Designing a minibinder against archaeal 50S ribosomal protein L24e

The binder covers a patch of L24e made of exposed beta strands, bordered by loops and one side of a helix. Valines and methionines lie along the strands, with positively charged side chains around them.

Target sequence: MVNRVCSFCGSVIEPGSGTVMVRKDGVPMNFCSRKCRINMTELKRVPRYTKWTAEYHKIKDLKKRSVKS

Starting binder, 79 residues: GPESEWAMRARVFVRGNRQIVLARPLGPDELASPAVTRERFEIGVRALRRQLGRPDLRVPRRDSPPSAWEPEIEALFAQ

This is the structural model for those sequences.
């Protein structure tokens, strides 16, 4: 079984844990915790704007390089 | 309501070499029609089978009685 990655924070989801939510268009979203699920599905937060996610830091690093060049 | 962007919420458990999925259609509005609920469940099951690489995955429906489930699966469903 391939480990899933959290759709919000980017953490690896241990086998036998986590939650999957499937969109109406059939796209599955994986969550490592209730916190990440609530943040994305109920609070409507976006990973790239949420400081503790992998996507936030990826974008922050790209912006930092762009400003220097 | 029944027009939410989500079709299903599921928890995936591992017991030995088996995957057990507890799922329910989303549309937490109990007024959602049975046809919409069934359609959303089928969308979710297809996505789970593809994601997990298990085309034979059995996904229990929470809104119907277990039919041929093992006692272990029924106990997980009660959580």
């Amino acid at each position: 079984m391939v480990n899933r990655v959290c759709s919000f924070c980017g953490s690896v989801i241990e086998p036998g844990s986590g939650t999957v939510m499937v969109r109406k268009d059939g796209v599955p979203m994986n969550f490592c915790s209730r916190k990440c699920r609530i943040n994305m599905t109920e609070l409507k937060r976006v990973p790239r704007y949420t400081k503790w996610t992998a996507e936030y830091h990826k974008i922050k690093d790209l912006k930092k390089r762009s400003v220097k060049s | 309501g029944p027009e939410s962007e989500w079709a299903m919420r599921a928890r995936v458990f591992v017991r030995g070499n088996r995957q057990i999925v507890l799922a329910r259609p989303l549309g937490p509005d109990e007024l959602a029609s049975p046809a919409v609920t069934r359609e959303r469940f089928e969308i979710g099951v297809r996505a789970l089978r593809r994601q997990l690489g298990r085309p034979d995955l059995r996904v229990p429906r929470r809104d119907s009685p277990p039919s041929a489930w093992e006692p272990e699966i029924e106990a997980l469903f009660a959580q």

At the start, the binder's first strand pairs with the target's backbone at Val20 and Val22. Binder Trp6, just before that strand, lies against the target, and the binder's first helix rests alongside. All structures and changes in binding described here come from computer prediction, not from experiment. Each step makes one or two swaps in the reference, meaning the best design so far, and is compared with it.

1. What does P65E do in a loop late in the binder chain? The modelled interface improves, and Glu65 joins the reference. Neither the proline nor the glutamate keeps any lasting contact with the target, so contacts do not explain the gain. An added negative charge may suit this positively charged target from a distance.

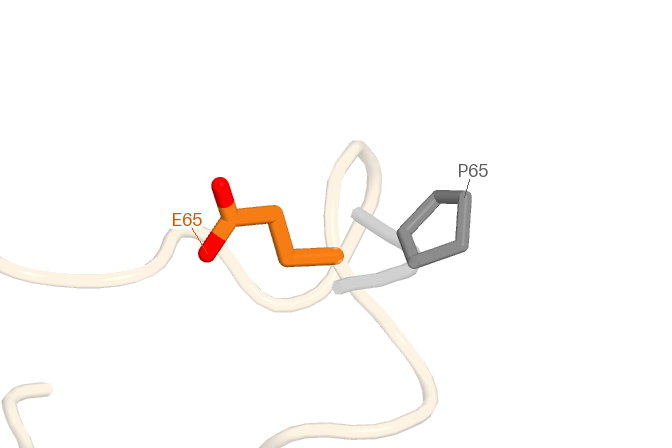
P65E, with no target residue near enough to draw; in the close-ups, old side chains are gray, new ones orange and target residues blue. These views use one predicted model apiece and draw its polar contacts as dashes; the text goes by what most predictions agree on, which may be fewer bonds.

2. How do V12Y in the binder's first strand and Q51Y in its first helix fare together? Predicted affinity decreases, and the pair is dropped. Val12 only grazes the target's Gly16 to Gly18, whereas Tyr12 rests on Pro15 and Gly16. Tyr51 keeps the glutamine's contact with target Pro28 and hydrogen bond to Asn30, and also reaches Arg4. Binder Leu26, however, leaves target Met21. The larger rings may shift the fit, though neither can be blamed alone.

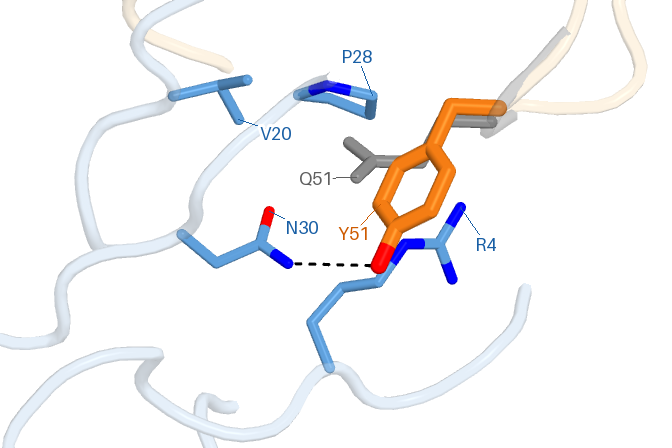
Q51Y with target Arg4, Val20, Pro28 and Asn30.

3. What about V12S alone? It is computed to be strongly unfavorable, so Val12 stays. The variant cannot be placed reliably on the target, leaving no new contacts to read. Since valine only brushes the target loop, its value may lie in supporting the binder's own strand, as beta-branched residues often do.

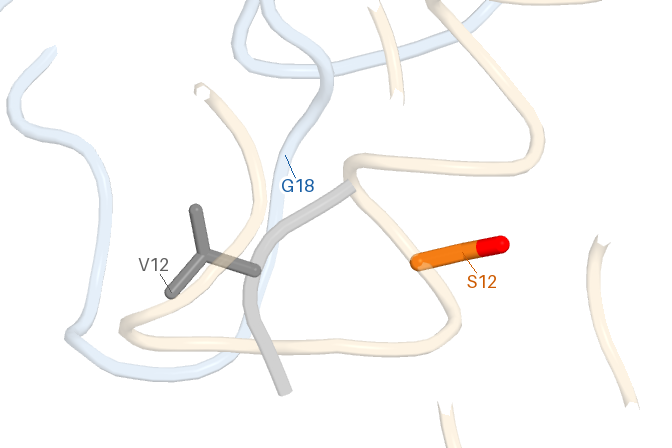
V12S near target Gly18, with the variant laid onto the earlier design's pose.

4. What follows from L48Q in the binder's first helix? Predicted affinity decreases sharply, and the reference stands. Leu48 sits against target Val20, while the glutamine variant has no dependable modelled position. A polar amide is probably a poor substitute in this hydrophobic contact.

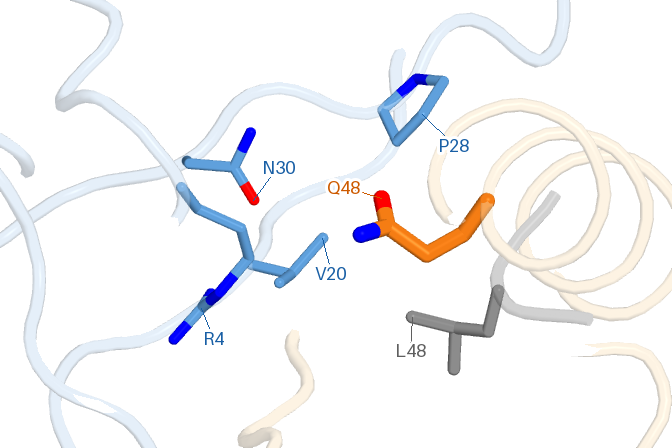
L48Q with target Arg4, Val20, Pro28 and Asn30.

5. How does Q51F, one turn along the helix, compare? The modelled interface deteriorates greatly, and the swap is discarded. Gln51 touches target Pro28 and hydrogen-bonds to Asn30, but Phe51 holds no stable contact. A salt bridge from binder Glu5 to target Lys44 also disappears. Phenylalanine's ring cannot replace the amide's hydrogen bond, which may account for part of the loss.

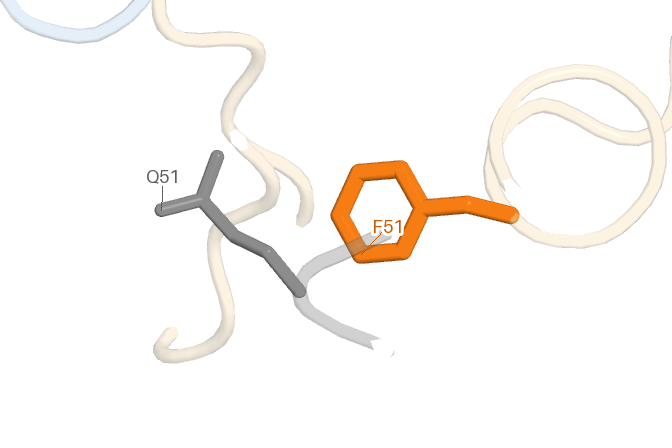
Q51F, with the old binder laid onto the new pose and no target residue near enough to draw.

6. What happens when R9E reverses a charge in the binder's first strand? Predicted affinity increases, and Glu9 is carried forward. Arg9 lies against target Thr19 and Met21, but puts its positive charge near target Arg37. Glu9 keeps the Met21 contact and removes that repulsion. The better charge match seems to outweigh losing Thr19 and the contact between binder Leu26 and target Met21.

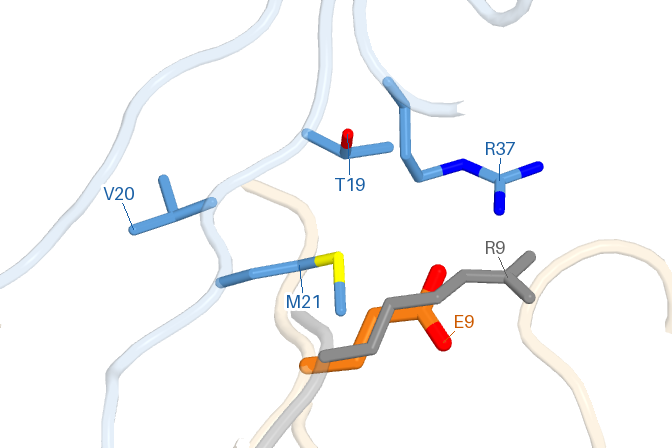
R9E with target Thr19, Val20, Met21 and Arg37.

7. What is the effect of R11N, farther along the strand? The modelled interface is about as good as before, and Arg11 stays. Arginine hydrogen-bonds to the backbone of target Gly18 and leans on Thr19. Asparagine hydrogen-bonds to Thr19 instead, and binder Glu9 gains contact with that residue. This looks like an even trade.

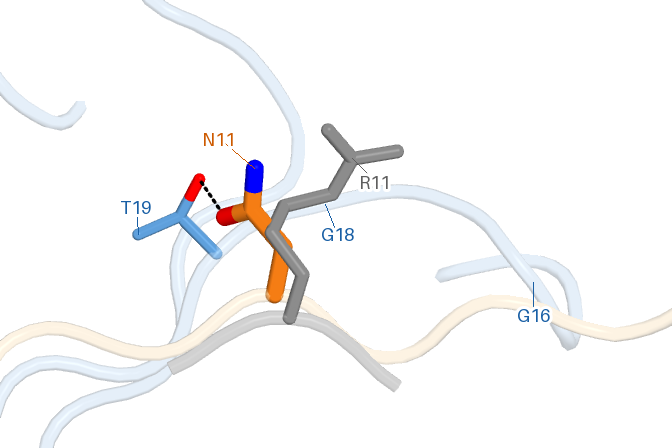
R11N with target Gly16, Gly18 and Thr19.

8. How does the helix take Q51S? The swap is expected to hurt and is not kept. In the current reference, Gln51 touches target Arg4 and Pro28 and hydrogen-bonds to Asn30. Serine retains only Pro28. Although polar, it is probably too short to reach glutamine's other partners.

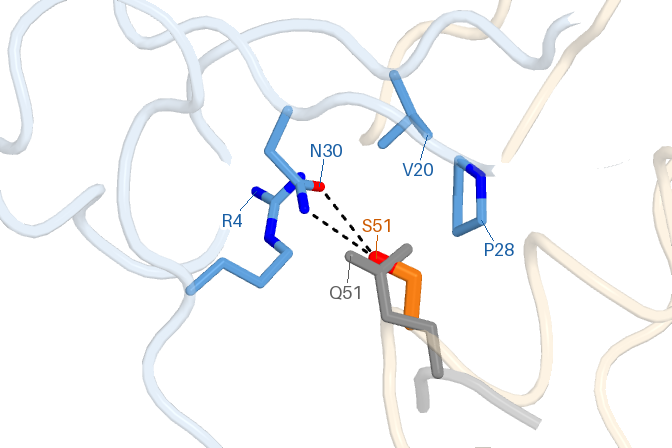
Q51S with target Arg4, Val20, Pro28 and Asn30.

9. What does L52F do at the next helix position? It is computed to be unfavorable, so Leu52 remains. Leucine just skims target Arg4, whereas phenylalanine presses against Arg4 and Val20. Binder Ile43 also gains target Lys24, and binder Leu48 gains target Val22. These additions do not explain the loss, and they show that more contact need not mean a better design.

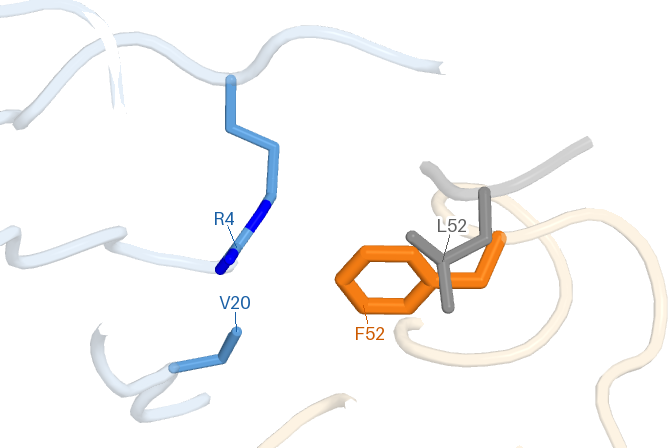
L52F with target Arg4 and Val20.

10. Back on the strand, what comes of E9L? Predicted affinity decreases steeply, and Glu9 is retained. Both side chains touch target Met21, though binder Arg40 loses target Lys24 in the variant. Glutamate now outperforms both a positive and a neutral residue here, suggesting that negative charge near target Arg37 is useful in itself.

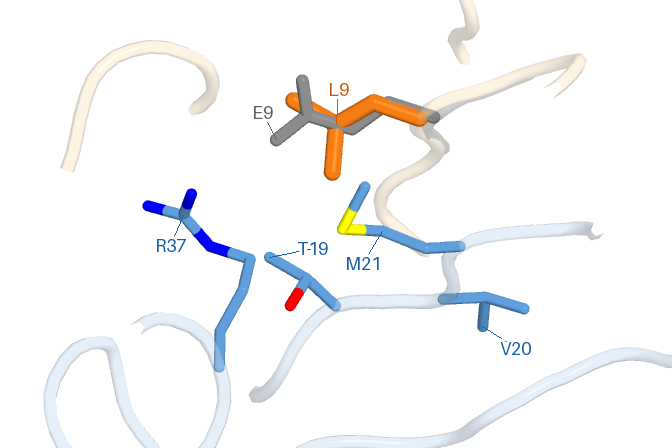
E9L with target Thr19, Val20, Met21 and Arg37.

11. How does W6F fare in the loop before the strand? Predicted affinity is essentially unchanged, and the reference keeps Trp6. Phenylalanine meets the same target residues as tryptophan: Met21, Val22, Arg23, Met29 and Thr41. The smaller aromatic ring appears sufficient to cover this largely hydrophobic patch.

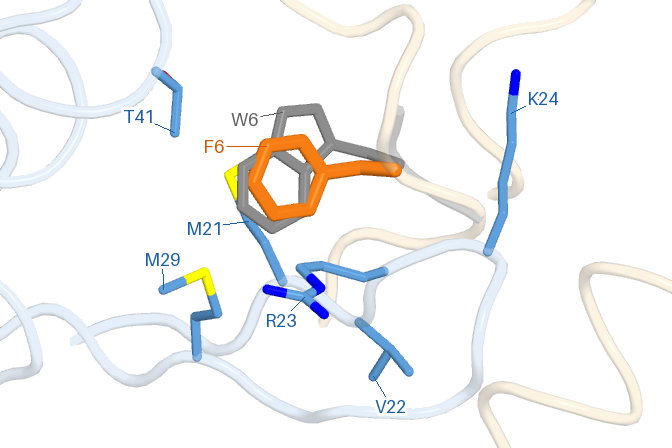
W6F with target Met21, Val22, Arg23, Lys24, Met29 and Thr41.

12. What if F13A in the strand accompanies L52F in the helix? The modelled interface deteriorates, and neither swap is adopted. Binder position 13 only brushes target Gly16 with either side chain. Phe52 again meets target Arg4 and Val20, while binder Val12 gains contact with target Gly16 and a backbone hydrogen bond to Gly18. The result resembles L52F alone, so that swap may be enough to account for it.

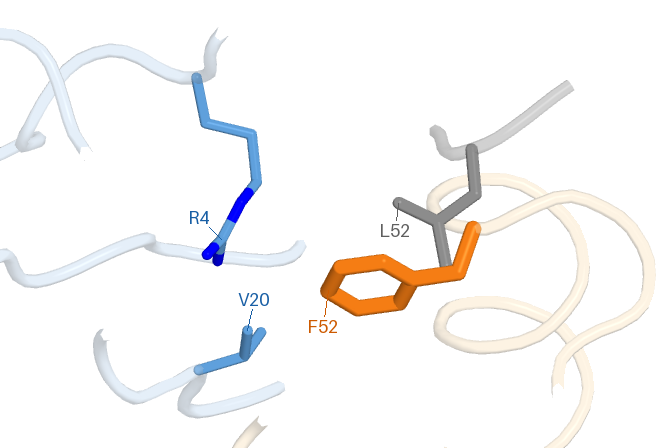
L52F in the double swap, with target Arg4 and Val20.

13. What do the strand swaps A7V and F13Y do together? They are computed to be favorable, and both enter the reference. Val7 preserves alanine's backbone hydrogen bond to target Val22 and contact with Lys24, and adds packing against Val22 and Arg23. Tyr13, like phenylalanine, hardly reaches target Gly16. Binder Glu9 now touches target Thr19, binder Arg11 trades packing for a hydrogen bond there, and binder Arg40 leaves the like-charged target Lys24. Valine's added contacts and strand preference offer a plausible reason, but the two swaps are not separated.

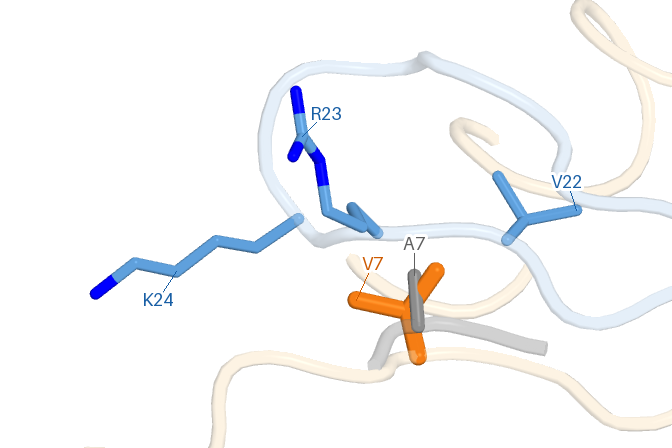
A7V with target Val22, Arg23 and Lys24.

14. What does S4Q bring to the binder's opening loop? It is expected neither to help nor to hurt, so Ser4 stays. Serine grazes target Lys24, while glutamine lies against Arg23. Binder Glu5 gains a salt bridge to target Lys24, but binder Arg40 also returns near that lysine. The attraction and repulsion may cancel.

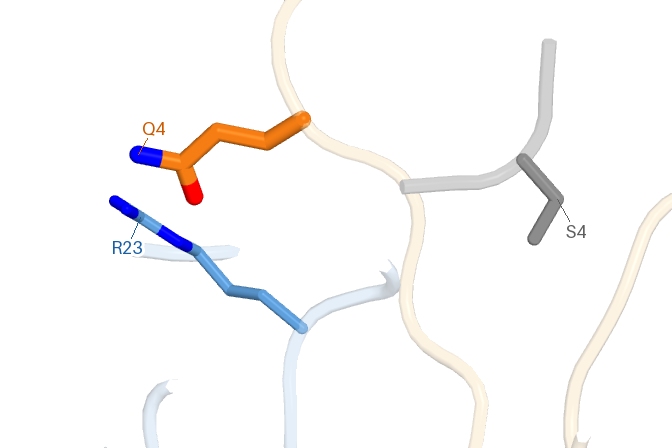
S4Q near target Arg23, with the old binder laid onto the new pose.

15. And E3Q, in the same loop? Predicted affinity holds about level, and the reference is unchanged. Glu3 makes only glancing contact with target Lys24, and Gln3 makes none that persists. This peripheral charge seems to contribute little.

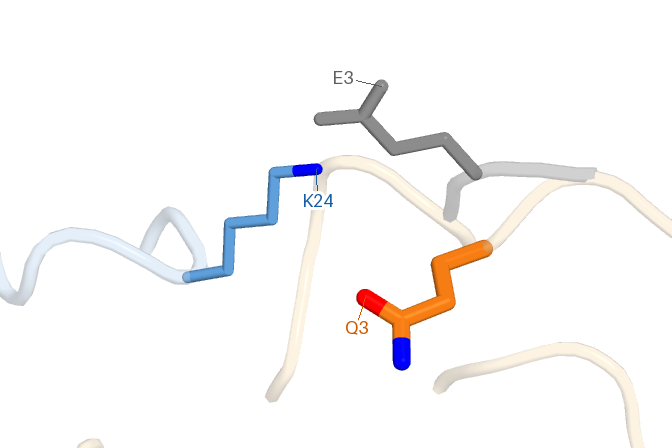
E3Q near target Lys24.

16. How do W6V in the loop and I43Y in the first helix combine? The modelled interface deteriorates severely, and both are set aside. Of the broad patch under Trp6, valine reaches only target Met21. Ile43 skims the target around Val22 to Gly26, while Tyr43 finds no lasting partner. Binder Glu9 loses the salt bridge it makes to target Arg37 in the reference, and binder Arg40 nears target Lys24. Uncovering the hydrophobic patch is a likely cause, although Tyr43 may contribute.

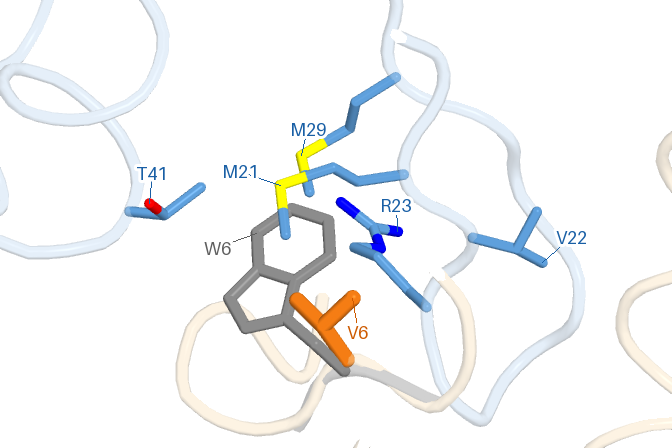
W6V with target Met21, Val22, Arg23, Met29 and Thr41.

17. What results from M8F in the strand with G44A in the helix? The pair is expected to hurt a great deal and is rejected. Phe8 keeps methionine's backbone hydrogen bond and packing with target Val22, and Ala44 presses on the same valine, which glycine scarcely reaches. Binder Val7 loses target Arg23, and binder Glu9 and Arg11 lose their links to target Thr19. Extra bulk around Val22, from either swap or both, may displace the binder strand.

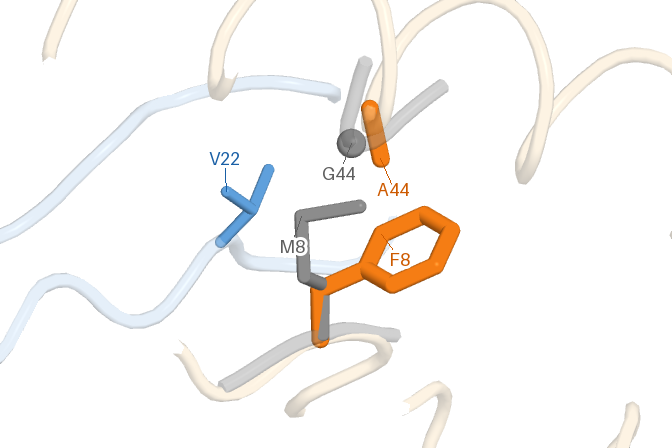
M8F and G44A with target Val22.

18. What is the effect of A10Y with Y13L, both in the strand? The combination is computed to be highly unfavorable, and the reference stands. Tyr10 keeps alanine's backbone hydrogen bond to target Val20 and adds packing there, while Leu13 loses the faint contact with target Gly16. The same links to target Arg23 and Thr19 vanish as in step 17. A large ring at position 10 may disturb the strand pairing, but its effect is not isolated.

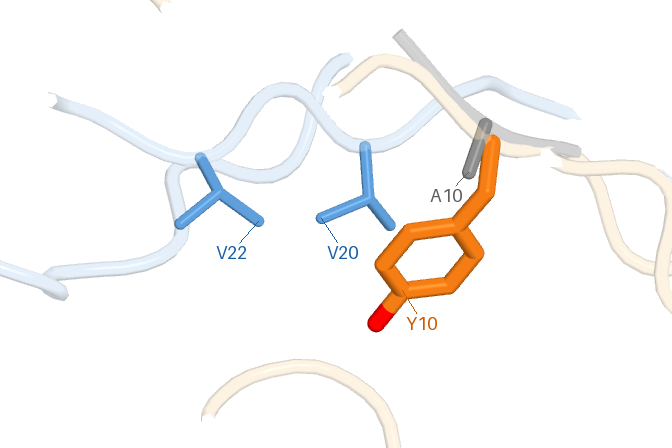
A10Y with target Val20 and Val22.

The best design overall is the reference from step 13, carrying A7V, R9E, F13Y and P65E. Its interface is modelled with confidence, and its predicted binding is far better than that of the starting binder.

Final sequence: GPESEWVMEARVYVRGNRQIVLARPLGPDELASPAVTRERFEIGVRALRRQLGRPDLRVPRRDSEPSAWEPEIEALFAQ

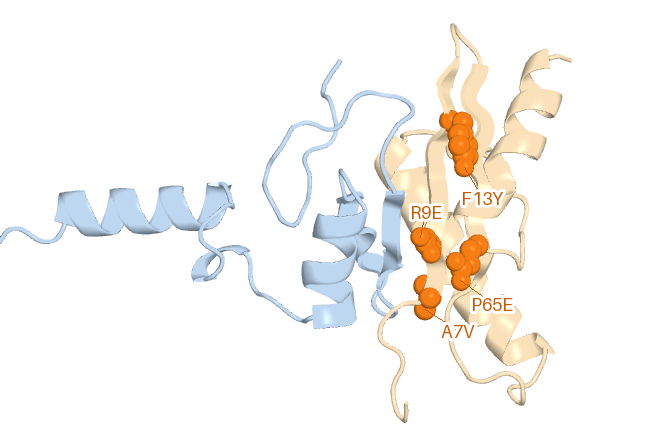
The whole final complex, with the target pale blue, the binder pale orange and side chains that differ from the start as orange spheres.

The predictions favor a binder whose residues 5, 7, 8 and 10 hydrogen-bond to the target's backbone at Lys24, Val22 and Val20. On that framework, they favor an aromatic ring, tryptophan or phenylalanine, at binder position 6 over target Met21 and Met29, and glutamate at position 9 beside target Arg37. In the binder helix, they favor hydrophobic Leu48 against target Val20 and the long, polar Gln51 reaching target Asn30. Binder Val7 and Tyr13 are favored as a pair, and Glu65 is favored without direct contact.

The predictions disfavor arginine or leucine at binder position 9, serine at 12, glutamine at 48, serine or phenylalanine at 51, and phenylalanine at 52. Paired swaps also caution, less conclusively, against a small side chain at 6 and extra bulk at 8, 10 or 44. Around the target's Val20 and Val22, added bulk often makes new contacts while lowering predicted affinity.